Researcher: The target is a glutaredoxin family protein from Gammaproteobacteria, possibly one domain of it, and the binder is a 64-residue minibinder.

Target: MAAAALQLFSRRGCHLCEDFERALQAWLEVHAPGLALEVIDIDGDEDLRKRYNADVPLLMLGDRLVLQYFFESDRMAQVVRQHV

Starting binder: QFFSFNFYDEDDYKFIKKIAKRNKKEAEKKLKRLEKGPAKGQSPDAWEAEIATLKRFLEAVKSL

Structure prediction before any mutation:
Amino acid sequence: MAAAALQLFSRRGCHLCEDFERALQAWLEVHAPGLALEVIDIDGDEDLRKRYNADVPLLMLGDRLVLQYFFESDRMAQVVRQHV
Amino acid sequence: QFFSFNFYDEDDYKFIKKIAKRNKKEAEKKLKRLEKGPAKGQSPDAWEAEIATLKRFLEAVKSL
């Protein structure tokens, strides 16, 4: 099994999601450029849409909830530090 | 099921709870704006989904 990577569950046309992804990408570029991020469009998969419909943006690391709805740099730092 | 995801430890839960409460006012502001109509270029489906998302967030914050 590969090590856990960040997964951002997201939806196109959602301003919360767009704002979150922009802030996340900027933060990662500065603070953790080697940490992989997979952006997952939930509307591209019926099971994902059903599971996550009103729960996006949702940032997971494996099965760990990192952030949901709003980006927060302090929480990102905490999580990344614990996975160093 | 909002906040039903597995937590790494109790500190994760407390941190996420704190962040959720910090963003209550911003979520309320965004919801009021969207209830006036979709944003420029926003499809009706995306608009309705984002309203539902903000409402779910605010309901969950009340239960925290």

What is the site like?

Modeller: It runs from the target's loop around Cys14, past Leu16, Tyr69 and Phe70, to Leu65, Leu67 and the helix bearing Arg75. The binder covers it with two helices and adjoining loops. All structures and outcomes here are computed, not measured, and may be mistaken.

Researcher: Each step alters the baseline, the best binder so far. Would you class A27K/A49W/R56I as enhancing, reducing or neutral for affinity?

Modeller: Strongly reducing, by prediction. In the baseline, binder Ala27 touches target Phe70, Ala49 touches target Arg11, and Arg56 forms a salt bridge with target Asp55. The variant cannot be placed reliably. Larger side chains may crowd the alanine sites, but no single swap can be blamed.

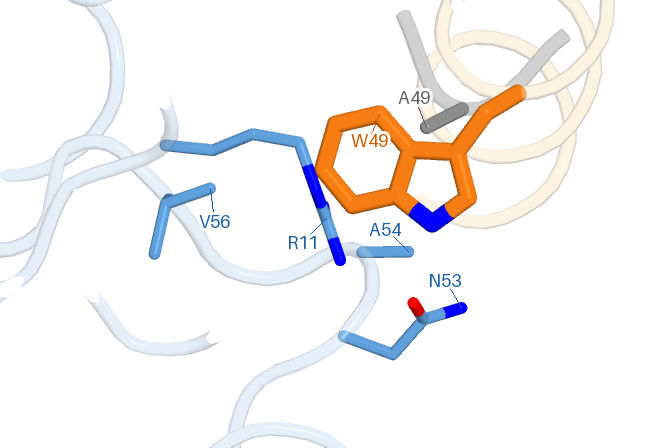
A49W, laid onto the earlier pose near target Arg11, Asn53, Ala54 and Val56, with the old side chain gray, the new one orange and target residues blue. Throughout, dashed lines are the polar contacts of just the one model drawn; the text goes by what most predictions agree on, which may be fewer bonds.

Researcher: Does T53S damage the interface?

Modeller: No, predicted binding benefits. Binder Thr53, in the second helix, rests against target Ala54 and Tyr69. Serine keeps the Tyr69 contact and hydrogen-bonds to the backbone of target Ala54 and Val56. Shedding the methyl group probably lets the hydroxyl get closer. Although binder Lys30 loses its salt bridge to target Asp19, T53S joins the baseline.

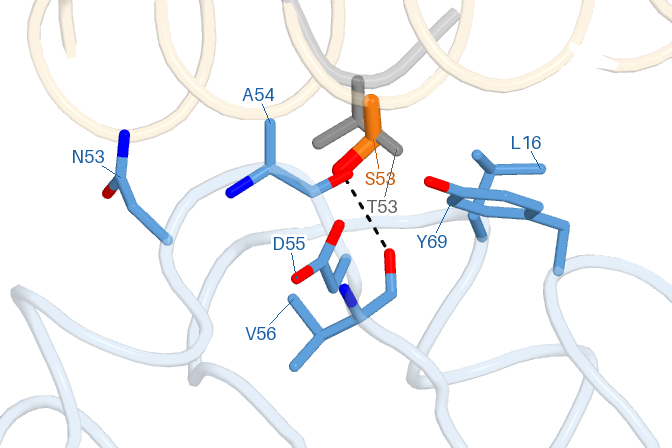
T53S with target Ala54, Val56 and Tyr69.

Researcher: Is binding worse or better with L54N?

Modeller: Much worse, as modelled. Binder Leu54 lies against target Leu16, and with asparagine no dependable pose emerges. A polar amide is presumably a poor substitute in this hydrophobic contact.

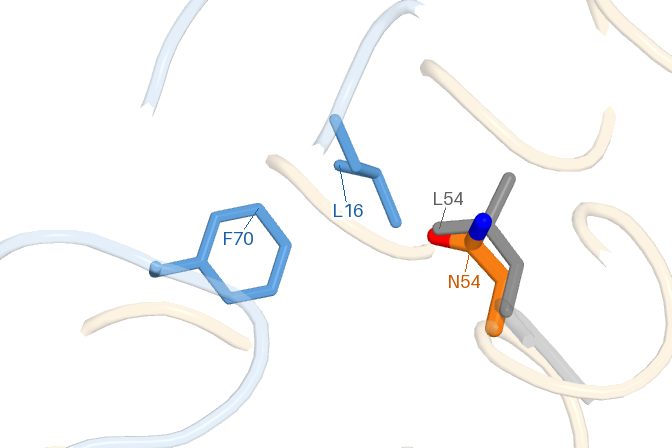
L54N with target Leu16 and Phe70.

Researcher: What's the likely effect of S53R?

Modeller: A large predicted loss in binding. Arginine reaches target Cys14, Ala54, Val56 and Tyr69, but gives up serine's backbone hydrogen bonds and brings positive charge near target Arg11. Binder Gln42, Ala49 and Glu50 also lose contacts around the target's Cys14 loop. This spot seems to want something small and uncharged.

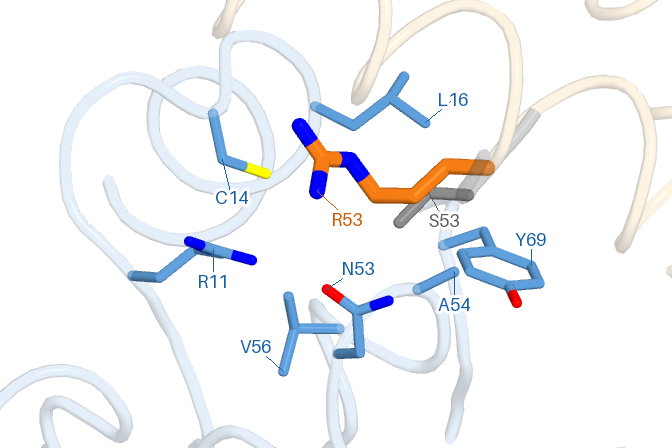
S53R with target Arg11, Cys14, Ala54, Val56 and Tyr69.

Researcher: How would you classify I16M?

Modeller: Neutral for predicted affinity. Binder Ile16, in the first helix, touches target Leu65, while methionine meets Leu67 and Arg75 instead, and the salt bridge from binder Lys30 returns. One hydrophobic contact apparently stands in for another. The baseline keeps isoleucine.

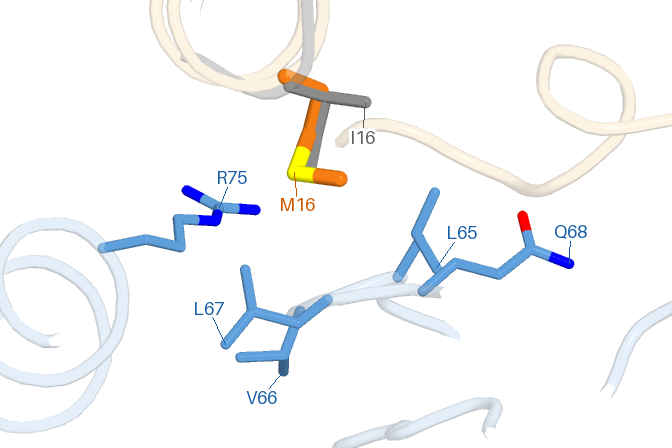
I16M with target Leu65, Leu67 and Arg75.

Researcher: Can you tell me whether E50Y harms the interface?

Modeller: Yes, predicted binding suffers badly. Binder Glu50 nestles against target Cys14, His15 and Leu16, hydrogen-bonding to the backbone of the latter two. Tyrosine still touches His15 and Leu16 but makes no such bonds, and several contacts from the first helix go too. A carboxylate suits exposed backbone NH groups at the start of a helix, which is probably its role here.

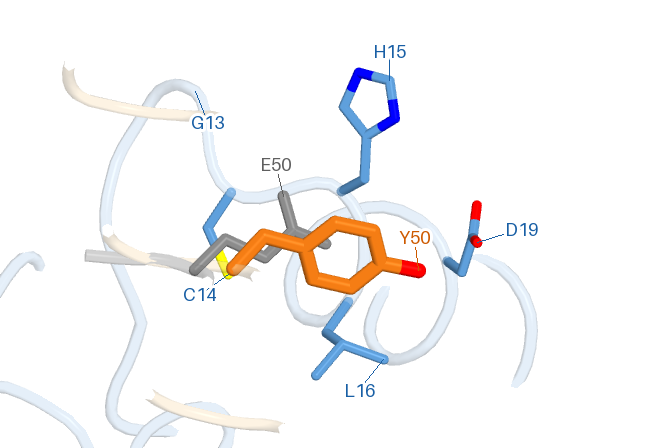
E50Y with target Cys14, His15 and Leu16.

Researcher: With F15W, is binding to the target worse or better?

Modeller: Better, in the prediction. Binder Phe15 leans on Arg75 and Gln78 in the target's helix. Tryptophan keeps these contacts, extends to Asp74 and hydrogen-bonds to Gln78. Its broader ring and NH group plausibly suit this polar surface. F15W is carried forward.

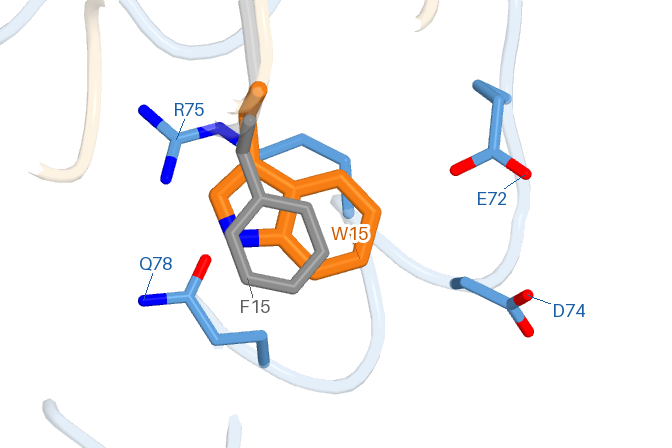
F15W with target Asp74, Arg75 and Gln78.

Researcher: What should we expect from A27R?

Modeller: A steep drop in predicted binding. Binder Ala27, in the first helix, sits against target Phe70, and with arginine there the complex has no trustworthy pose. A long, charged side chain may simply not fit beside the ring.

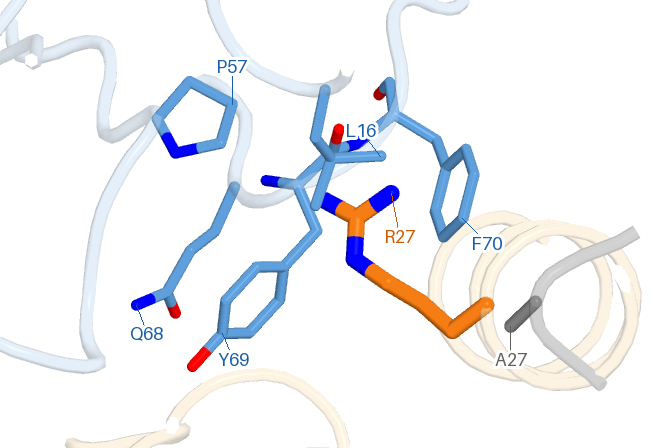
A27R, laid onto the earlier pose near target Leu16, Tyr69 and Phe70.

Researcher: Is A27M enhancing, reducing or neutral?

Modeller: Strongly reducing, as computed. Methionine keeps alanine's contact with target Phe70 and adds target Leu16, so the contacts alone don't explain the loss. Since it is uncharged, I infer that bulk is a problem here in its own right.

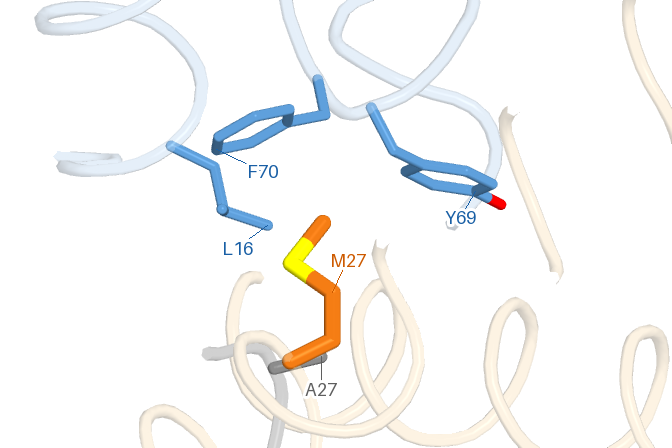
A27M with target Leu16, Tyr69 and Phe70.

Researcher: Would R22K/E26Y/E50L damage the interface?

Modeller: Yes, binding is expected to suffer. Binder Arg22 has a salt bridge to target Glu72, whereas lysine holds no lasting contact. Tyr26 touches target Phe70, as Glu26 does. Leu50 retains only the contact with target Leu16, losing the backbone hydrogen bonds. The binder shifts, and its Asp12 parts from target Arg64. The result fits the lesson of E50Y, but these swaps can't be separated.

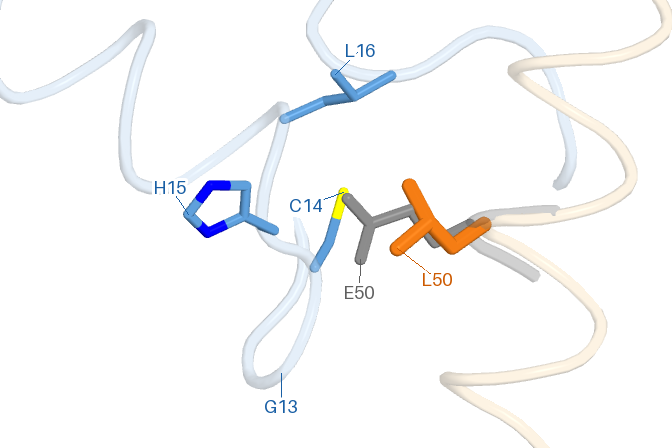
E50L with target Cys14, His15 and Leu16.

Researcher: Is binding worse or better with A46N?

Modeller: Worse, by prediction. Binder Ala46, in the second helix, touches target Gly13. Asparagine keeps that and adds a hydrogen bond to the backbone of target Arg12. The contacts don't account for the decline, though asparagine's poor helix propensity might contribute.

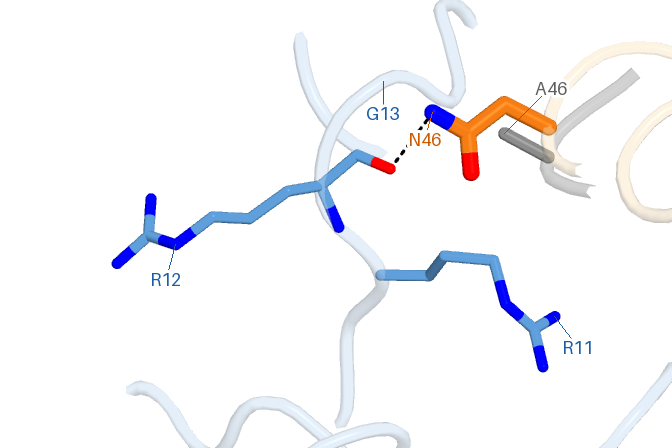
A46N with target Arg11, Arg12 and Gly13.

Researcher: What's the likely effect of I16L/K30Y/A46Q?

Modeller: A predicted gain in binding. Binder Leu16 spans target Leu65 and Leu67, where isoleucine reaches only Leu65. Tyr30 keeps lysine's contacts with target Leu16 and Phe70, adds His15, and trades the salt bridge to Asp19 for a hydrogen bond. Gln46 touches target Gly13 as alanine does, while binder Glu50 loses some contact with target Leu16. Fuller hydrophobic coverage may be the reason, but no swap can take sole credit. All three enter the baseline.

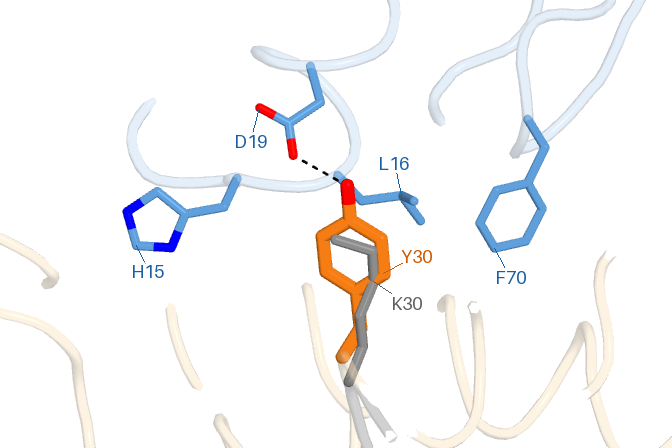
K30Y with target His15, Leu16, Asp19 and Phe70.

Researcher: Where would you class F57I?

Modeller: As sharply reducing predicted affinity. Binder Phe57, in the second helix, lies against target Tyr69 and Phe70. Isoleucine still touches both, but binder Ala27 and Tyr30 lose Phe70, and binder Glu26 comes near the like-charged target Asp19. The flat ring may be what organizes this aromatic cluster.

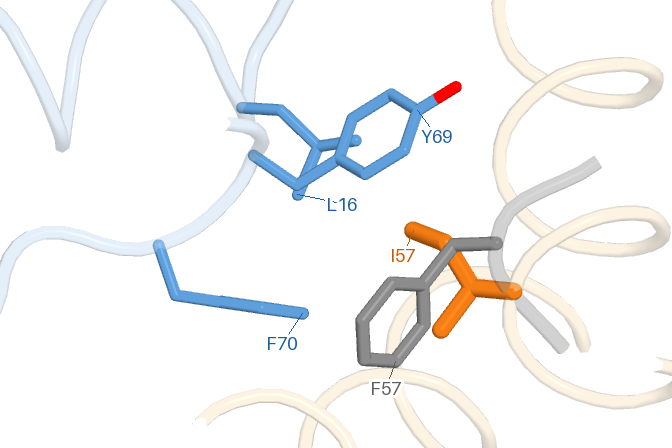
F57I with target Leu16, Tyr69 and Phe70.

Researcher: Does F57V hurt the interface?

Modeller: Yes, modelled binding suffers severely. Valine also touches target Tyr69 and Phe70, and binder Phe7 gains target Leu65, so no missing partner explains it. Like isoleucine, valine is smaller than phenylalanine, nonaromatic and branched near the backbone, and probably fills the space less well.

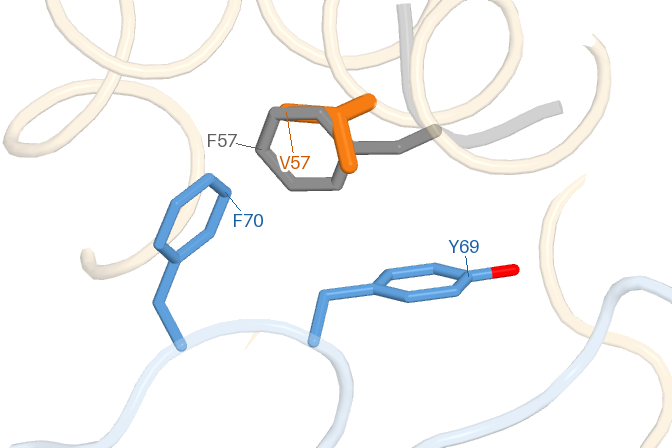
F57V with target Tyr69 and Phe70.

Researcher: Better or worse with A27D?

Modeller: Far worse, in the prediction. Aspartate still meets target Phe70, but the binder moves. Its Asn23 and Glu26 leave Phe70 and its Tyr30 leaves target His15, despite new contacts elsewhere. Burying a carboxylate against the ring is probably costly, and even aspartate is bulkier than alanine.

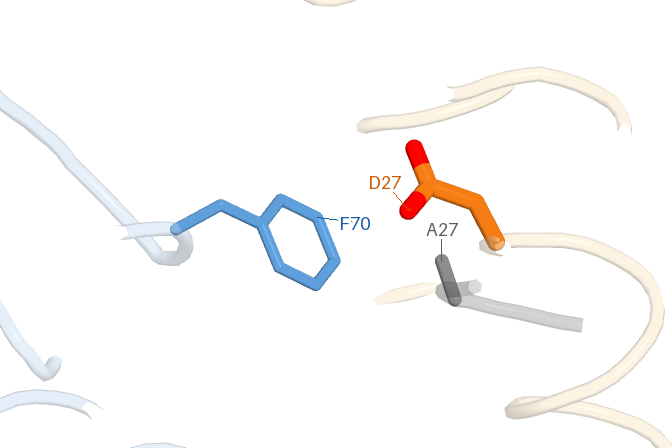
A27D with target Phe70.

Researcher: What is R56V likely to do?

Modeller: No real change in binding is predicted. Binder Arg56 touches target Ala54 and pairs with Asp55. Valine loses that salt bridge and only grazes target Ala54 and Tyr69, while binder Phe2 gains Tyr69. The bridge seems dispensable, hinting that R56I is not the main trouble in the first step. The baseline keeps arginine.

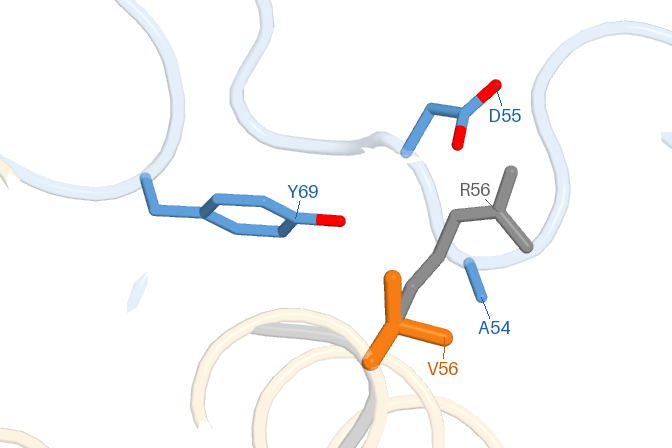
R56V with target Ala54, Asp55 and Tyr69.

Researcher: Which design comes out best overall?

Modeller: The one carrying F15W/I16L/K30Y/A46Q/T53S. It is predicted to bind far better than the start, with a confidently modelled interface.

Final binder: QFFSFNFYDEDDYKWLKKIAKRNKKEAEKYLKRLEKGPAKGQSPDQWEAEIASLKRFLEAVKSL

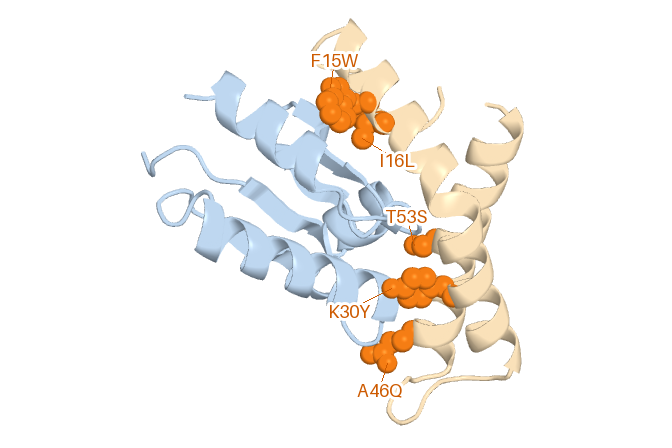
The final complex, with the target pale blue, the binder pale orange and side chains that differ from the start as orange spheres.

Researcher: So what does this target want from a binder?

Modeller: Around target Leu16, Tyr69 and Phe70, the predictions favor a close hydrophobic fit: aromatic Phe57, nonpolar Leu54 and tiny Ala27 on the binder. They also favor side chains that hydrogen-bond to the target's backbone, namely Glu50 at His15 and Leu16, and small Ser53 at Ala54 and Val56.

Against the target's Arg75 helix, they prefer tryptophan to phenylalanine at binder position 15, though its hydrogen bond to Gln78 is absent from the final model. Binder Tyr30, Leu16 and Gln46 are supported only as a group. Binder Asp12 and Arg22 supply salt bridges but are never changed alone, while positions 16 and 56 tolerate some variation.

On the binder, the predictions argue against bulk or charge at 27, asparagine at 46 or 54, arginine at 53, small branched side chains at 57, and giving up the carboxylate at 50.